The target is a pyridoxamine 5'-phosphate oxidase family protein from Eubacteriales.

Target sequence: MEELNFIALSNEIEEILKSQENIVLATCANNHVTARIINHINDGLTILFSTSRNSEKVEQIEQNPYVALAIGNLKIEAVAELFGHPKGHSLFLKEYPKKFPYLGEIYPENPNDLLIIAHPVKISLFKFMGKPCEDVLEMKNKRAYRRELN

Starting minibinder: SERERRAELAARLLQMMDRLERNPLASSSPDVQEALRELRSLLPGDLSDVTEDSLREARMIARSVFNGQ

Predicted structure:
């Protein structure tokens, strides 16, 4: 296991999140796992998206806030926060329409809009360095390392 | 022009919908397929003819599909 630079790996992952328009979100409650594509923005490594309060993902997050996100070779384990209506989040209101101008505006009067904030706990990035490896960020202790996969 | 801007947004929207239809997670849902069909019905064959109202409705459908149920 090789130690890596936490800031450098964080910047690499942040750029992946910024460059991609969508990511898969997996949610689970009562041993029932579901997944779907969401349109996300990121603030550093924190992932934000608006959704319907009445959706299956919200029902599951209310029972179990632990979620997973994945795109390509990136996987994220996170804790989801139910923020409330996106109208109360100035960064989201500013950045969402920049990234998704073709998806329209967030309307303050829509009572079903709910902003979800996914706070990463552990992020893994698969890499082939002549052999299968993964680069890992552990957020709590701000540790970055590479491990070989067998 | 405003007409050209609407046409560009409609074209980008359709490109995004095409990518979504090719994604196995979306293509397996009858509800997502129905929403995509309704979205396409709001857009004219010649995108330079898209109205502000029809584009607004199409974009709202697209957002509901991406934000999921």
């Amino acid at each position: 296991m090789e130690e890596l630079n936490f800031i450098a790996l964080s910047n690499e992952i942040e750029e992946i999140l910024k460059s991609q328009e969508n990511i898969v979100l997996a949610t689970c409650a009562n041993n029932h796992v579901t997944a779907r594509i969401i349109n996300h923005i990121n603030d550093g490594l924190t992932i934000l998206f608006s959704t319907s309060r009445n959706s299956e993902k919200v029902e599951q997050i209310e029972q179990n806030p632990y979620v997973a996100l994945a795109i390509g070779n990136l996987k994220i384990e996170a804790v989801a926060e139910l923020f409330g209506h996106p109208k109360g989040h100035s960064l989201f209101l500013k950045e969402y329409p920049k990234k998704f101008p073709y998806l329209g505006e967030i309307y303050p009067e829509n009572p079903n809009d709910l902003l979800i904030i996914a706070h990463p706990v552990k992020i893994s990035l698969f890499k082939f360095m002549g052999k299968p490896c993964e680069d890992v960020l552990e957020m709590k202790n701000k540790r970055a390392y590479r491990r070989e996969l067998n | 022009s405003e007409r050209e801007r609407r046409a560009e947004l409609a074209a980008r929207l359709l490109q995004m919908m095409d990518r979504l239809e090719r994604n196995p997670l979306a293509s397996s849902s009858p509800d997502v397929q129905e929403a995509l069909r309704e979205l396409r019905s709001l857009l004219p064959g010649d995108l330079s003819d898209v109205t502000e109202d029809s584009l607004r409705e199409a974009r709202m459908i697209a957002r509901s599909v991406f934000n999921g149920q």

Nothing here was measured in a lab: the structures are computed, and each effect is judged from the predicted interface.

## Mutant 1: R63W+F66N

Both substitutions lie in the binder's helix 4. The starting design has no reliable docked position, so neither R63 nor F66 has known partners. Predicted binding is weaker, and placement stays too uncertain for contacts to explain why.

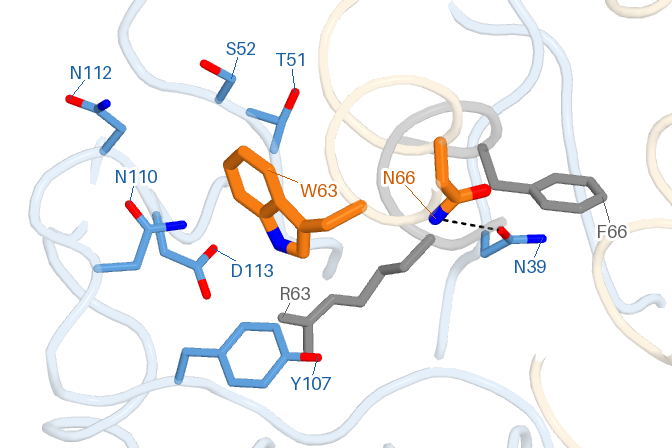
R63W+F66N near target N39, T51, S52 and D113, with old side chains gray, new ones orange and target residues blue. Here and below, any dashes link polar atoms that lie close in one sampled model; the text follows the consensus of the predictions, so the two can differ.

## Mutant 2: L13H+F66M

Binder L13, in helix 1, also has no assignable partner. Replacing it and F66 together underperforms in silico. The docking remains unresolved, and neither substitution can be singled out.

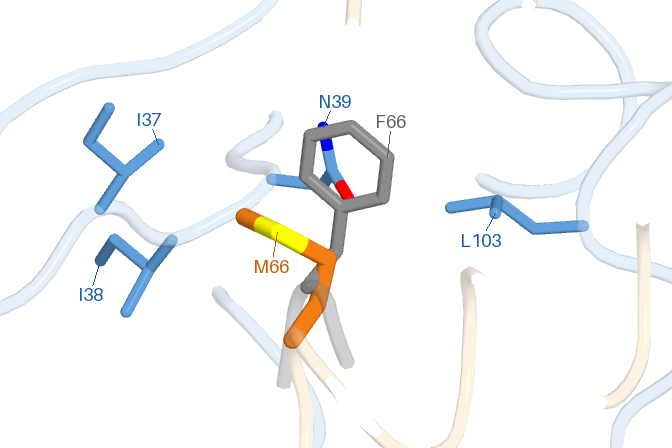
F66M with target I37, I38, N39 and L103.

## Mutant 3: L13K

Here L13 alone changes, to a positively charged lysine. Predicted affinity is lower. Charge may suit this position poorly, though there are no trustworthy contacts to confirm that.

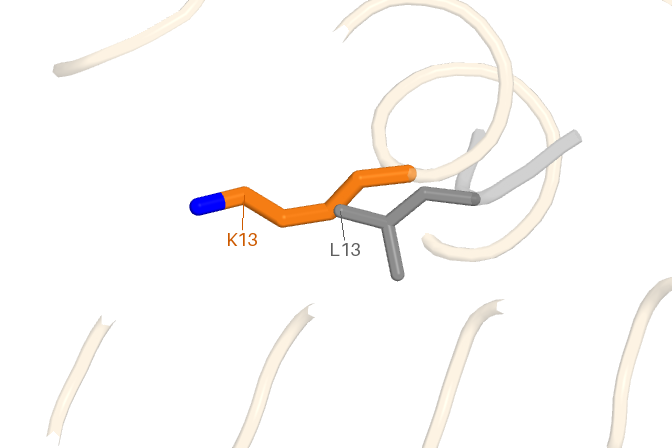
L13K, with the old binder overlaid on the new pose and no target residue close enough to draw.

## Mutant 4: R59F+R63M

Two helix 4 arginines, still without defined partners, become hydrophobic. Predicted binding weakens, with no settled arrangement to interpret. The starting design remains the parent.

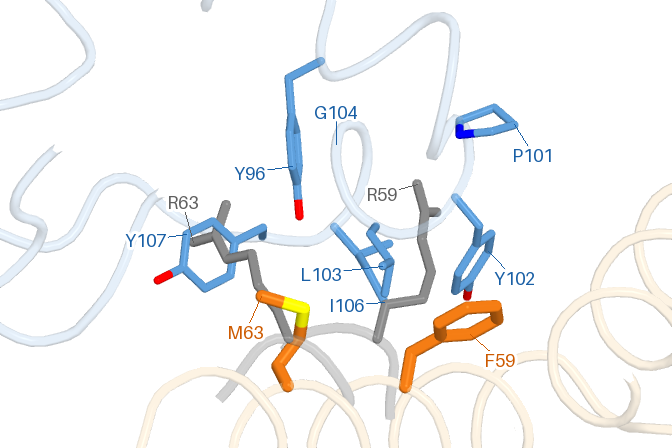
R59F+R63M with target Y96, Y102, L103, G104 and I106.

## Mutant 5: L13I+M16Q

L13 and M16, neither with established contacts, sit a turn apart in helix 1. This mutant outperforms in silico and becomes the parent.

The binder now docks convincingly. I13 and Q16 both rest against target Y102, and Q16 hydrogen-bonds to target E21 and N22. A branched hydrocarbon plausibly suits the aromatic ring, while an amide can pair with its polar neighbors. The credit belongs to the pair.

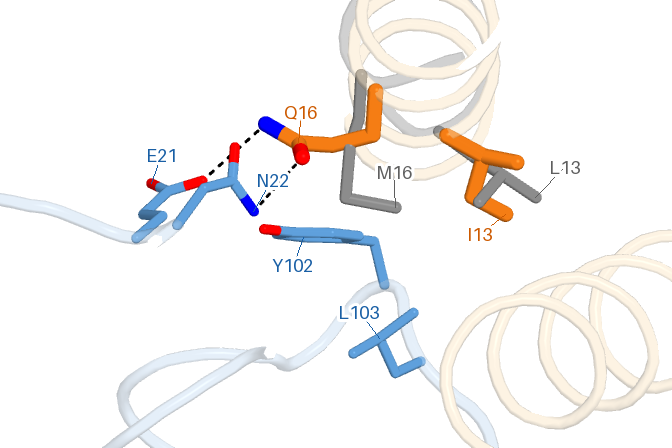
L13I+M16Q with target E21, N22, Y102 and L103.

## Mutant 6: R59Q+G68D

Binder R59 hydrogen-bonds to the backbone of target P101 and L103, lies against Y102 and L103, and pairs backbone to backbone with G104. G68, in the binder's tail, grazes target S55 and K57.

Predicted binding is much weaker, and the docking becomes unreliable. Glutamine's shorter reach or the charge added to the tail could be responsible.

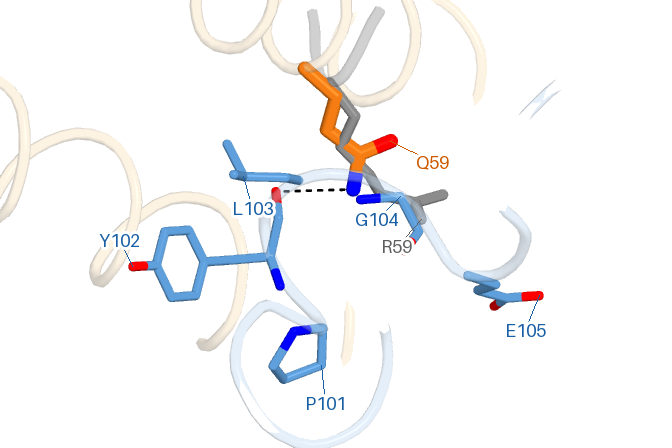
R59Q with target P101 through E105.

## Mutant 7: L9I+N67M

L9, in helix 1, leans on target P101. N67, at the end of helix 4, touches target T51 and S52, and its backbone hydrogen-bonds to both and to K57.

Predicted affinity falls sharply, leaving no dependable pose. Isoleucine might fit the proline poorly or methionine might crowd its site, but the two cannot be separated.

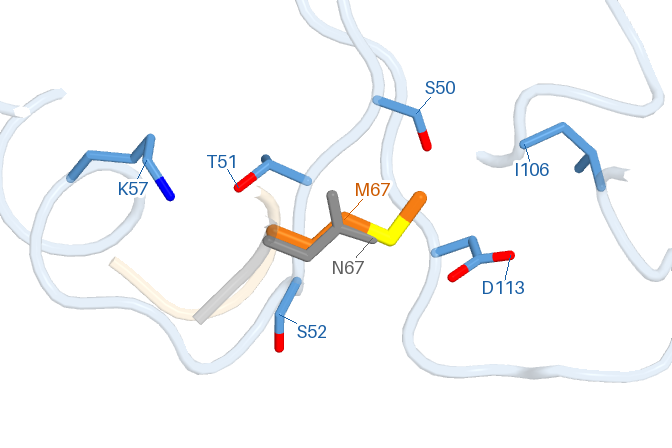
N67M with target S50, T51, S52 and K57.

## Mutant 8: N67T

This changes only the residue facing target T51, S52 and K57. Predicted binding is essentially unchanged, and the parent stays.

T67 stops packing against S52 but keeps the backbone hydrogen bonds, while binder R63 gains one to target S50. The position seems to work mainly through its main chain.

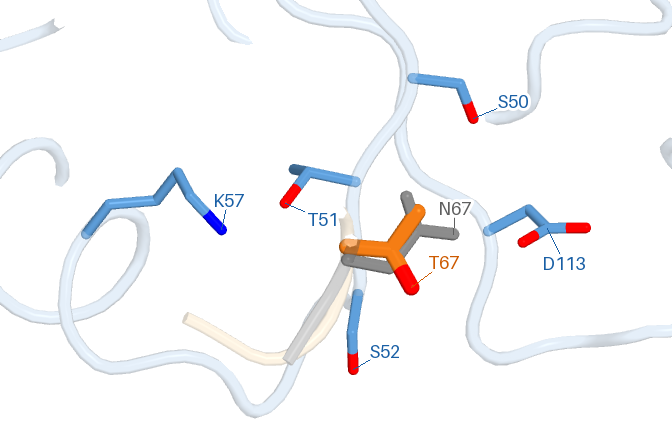
N67T with target S50, T51, S52 and K57.

## Mutant 9: L9A+R59Q

Both L9 and R59 contact the target loop around P101, and both get shorter. The mutant underperforms badly in silico and cannot be placed with confidence. Either substitution could loosen the hold on that loop.

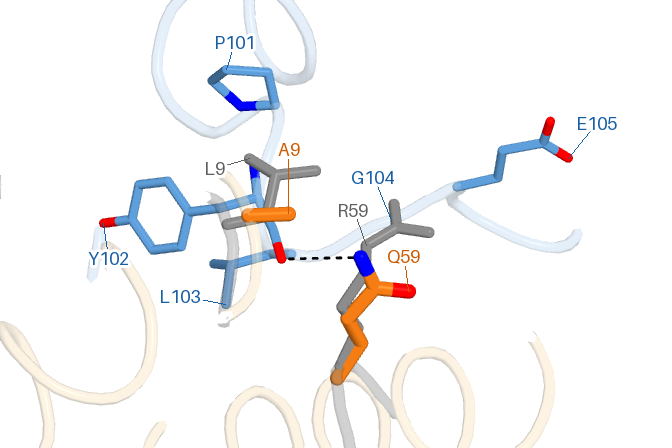
L9A+R59Q with target P101 through E105.

## Mutant 10: I13W

Binder I13, which sits against target Y102, becomes tryptophan. Predicted affinity is far lower, and the defined docking disappears. The indole is probably too bulky for the space isoleucine fills.

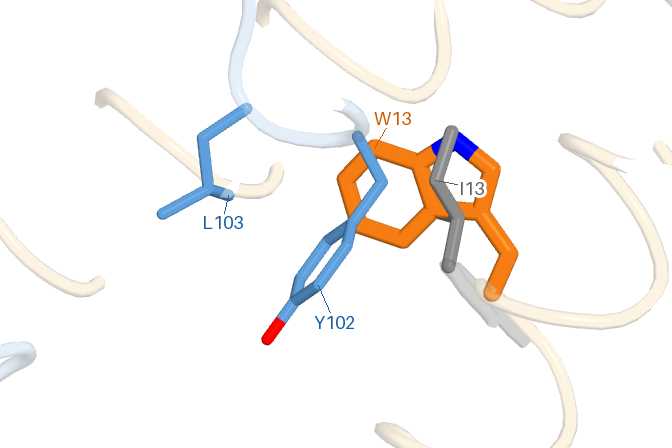
I13W with target Y102 and L103.

## Mutant 11: N67L+Q69S

N67 holds target T51, S52 and K57 through its backbone, and the binder's terminal Q69 rests on target R36. Predicted binding is stronger, and both substitutions carry forward.

L67 keeps those hydrogen bonds and packs against T51. The S69 backbone now bonds to R36 and K57, perhaps because a smaller side chain lets the tail settle closer. Elsewhere, binder R19 gains a salt bridge to target E21, Q16 loses its bonds to E21 and N22, and binder F66 leaves target L103. With so much shifting, neither substitution earns sole credit.

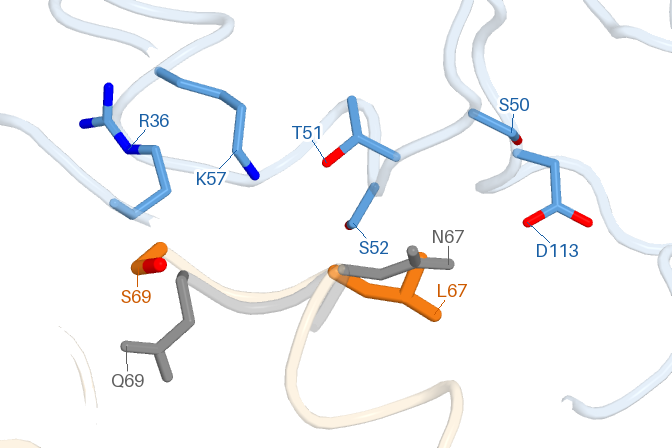
N67L+Q69S with target R36, T51, S52 and K57.

## Mutant 12: R59Q

This time only binder R59 changes, the residue hydrogen-bonded to the backbone of target P101, L103 and G104. Predicted binding is far weaker.

Q59 still touches Y102, L103 and G104, but those hydrogen bonds are gone. Binder R63 loses its packing on G104 and I106 and its salt bridge to target D113. New contacts, from R63 to the L103 backbone and from binder L25 to target R36, do not compensate. Arginine's long, multi-donor side chain appears to anchor this region, which could also account for the earlier mutants carrying R59Q.

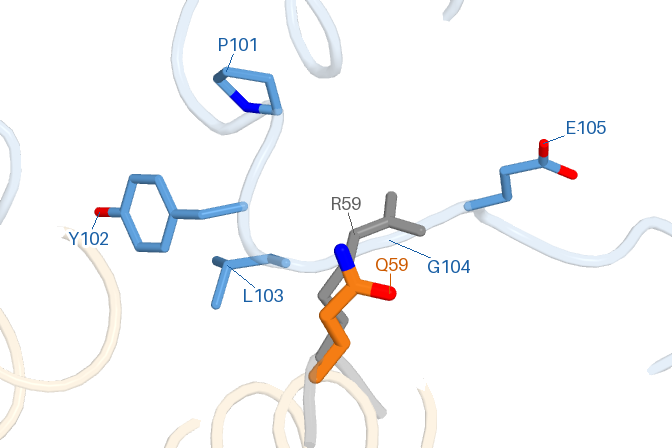
R59Q with target P101 through E105.

## Mutant 13: R12I+S69E

R12, in helix 1, forms a salt bridge with target E21 and lies along P101 and Y102. The S69 backbone bonds to target R36 and K57.

Predicted affinity drops steeply, and no clear binding mode survives. Isoleucine cannot replace the salt bridge, though glutamate may also unsettle the tail despite the positive charges nearby.

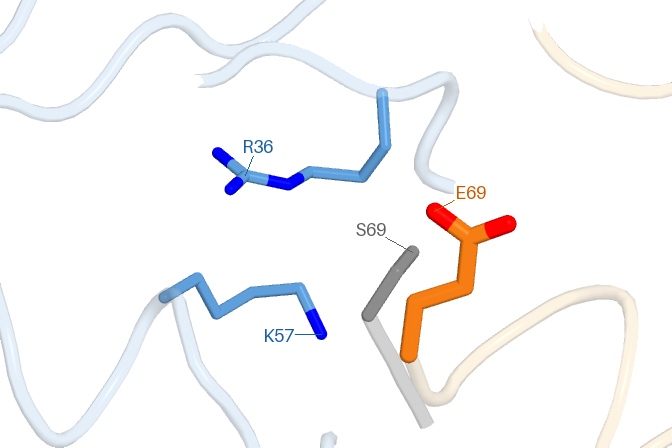
S69E with target R36 and K57.

## Mutant 14: R59K+S69Y

R59 grips the target's P101–G104 backbone, while S69 ties the tail to R36 and K57. This pair underperforms by a wide margin in silico, with uncertain docking. Lysine keeps the charge but lacks arginine's spread of donors, and tyrosine may be too large. Either could matter.

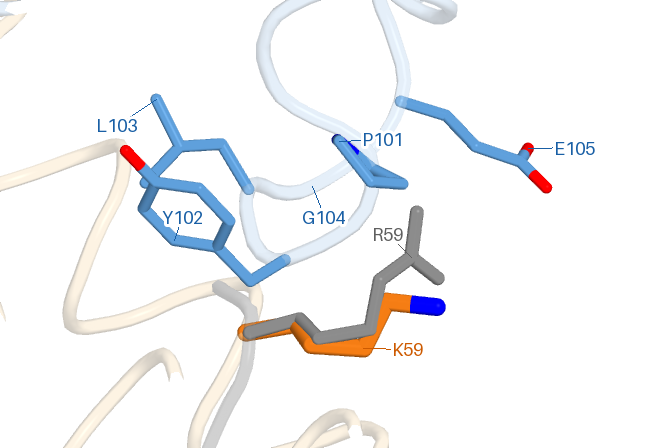
R59K with target P101 through E105.

## Mutant 15: L20F+R59Q

L20, in helix 1, only brushes target I37, whereas R59 bonds to the P101 loop. Predicted binding is much weaker, and the placement is no longer credible. R59Q is very costly by itself, so this says little about F20.

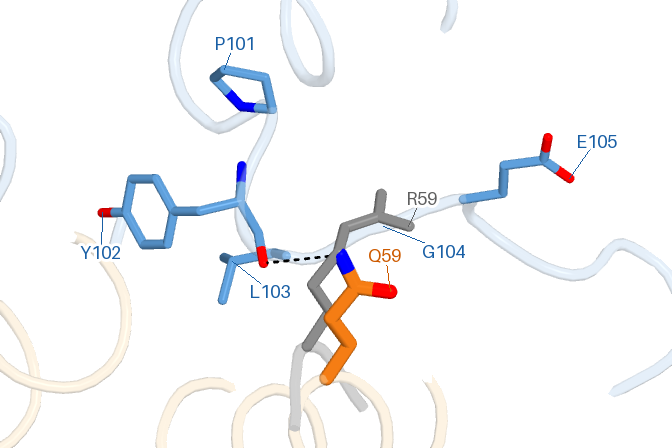
R59Q with target P101 through E105.

## Mutant 16: G68D

Binder G68 makes only glancing contact with target S55, E56 and K57. Predicted affinity is far lower.

D68 skims S52, S55 and K57, and neighboring S69 loses its backbone bonds to R36 and K57. Binder R63 gives up target I106 while gaining hydrogen bonds to S50 and Y96. Glycine probably permits a tail conformation that aspartate resists, and repulsion from E56 may contribute.

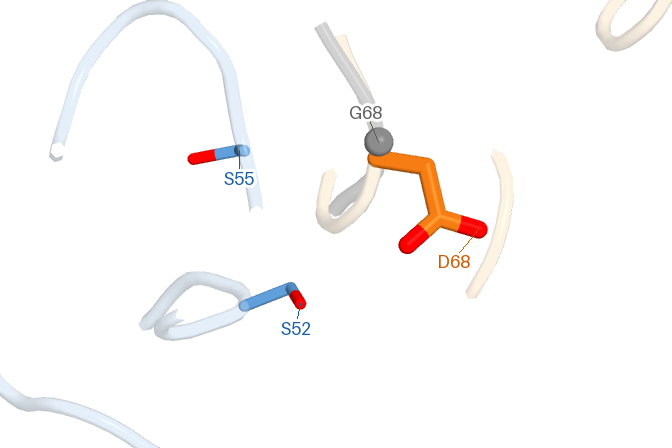
G68D with target S52 and S55.

## Mutant 17: L20N+L25I

L20 lightly touches target I37, and L25, in the binder's helix 2, packs against target V24. The mutant underperforms heavily in silico and loses its well-defined pose. Added polarity or altered branching may disturb this hydrophobic patch, or the binder's own fold.

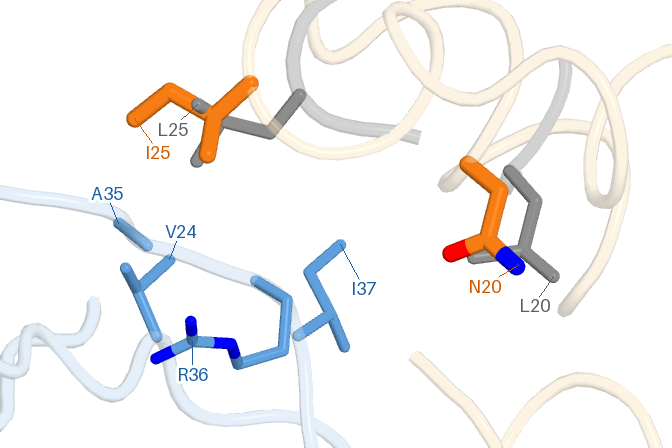
L20N+L25I with target V24, A35, R36 and I37.

## Mutant 18: L39I

Binder L39, in helix 3, has no persistent contact with the target. Predicted binding is stronger, and the substitution is kept. I39 has no lasting contact either, so the interface does not explain the gain. An effect on the binder's internal packing is one possibility.

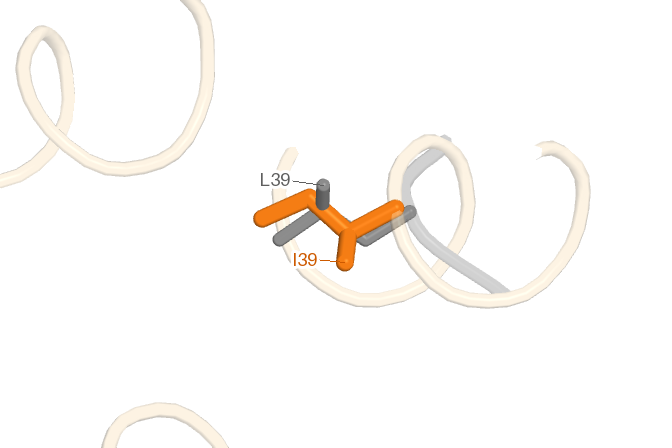
L39I, with no target residue close enough to draw.

## What the target wants

The best design carries L13I+M16Q+L39I+N67L+Q69S. Its interface is confidently modelled, and its predicted binding is far stronger than the start's.

Final sequence: SERERRAELAARILQQMDRLERNPLASSSPDVQEALREIRSLLPGDLSDVTEDSLREARMIARSVFLGS

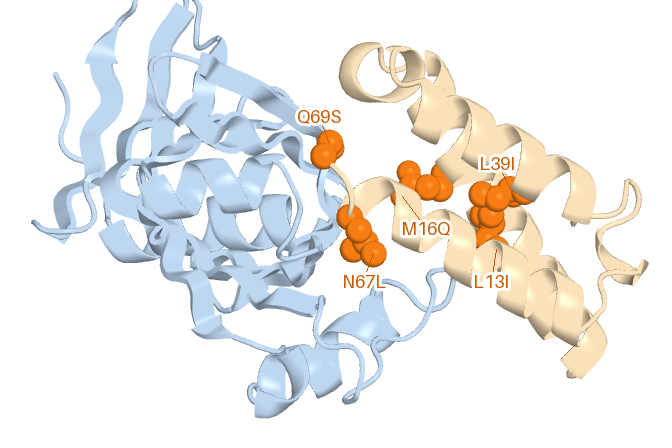
The final complex, with the target pale blue, the binder pale orange and side chains that differ from the start as orange spheres.

The predictions favor a binder that surrounds the target's P101–G104 loop. Arginine at binder position 59 has the clearest support, bonding to that loop's backbone. Binder L9, R12, I13 and Q16 gather around target Y102, with position 13 favoring a medium-sized aliphatic side chain. Binder R12 and R19 supply positive charge to target E21, and R63 does the same for D113. Hydrophobic L25 covers target V24, and F66 covers I37, I38 and N39, although these and most of the arginines were never tested alone.

At the tail, the predictions favor backbone hydrogen bonds to target T51, K57 and R36. Position 67 accommodates asparagine, threonine or leucine, followed best by glycine at 68 and, tentatively, a small residue at 69. Isoleucine is preferred at binder position 39, for reasons that remain unclear. The clearest things to avoid are glutamine at 59, lysine or tryptophan at 13, and aspartate at 68.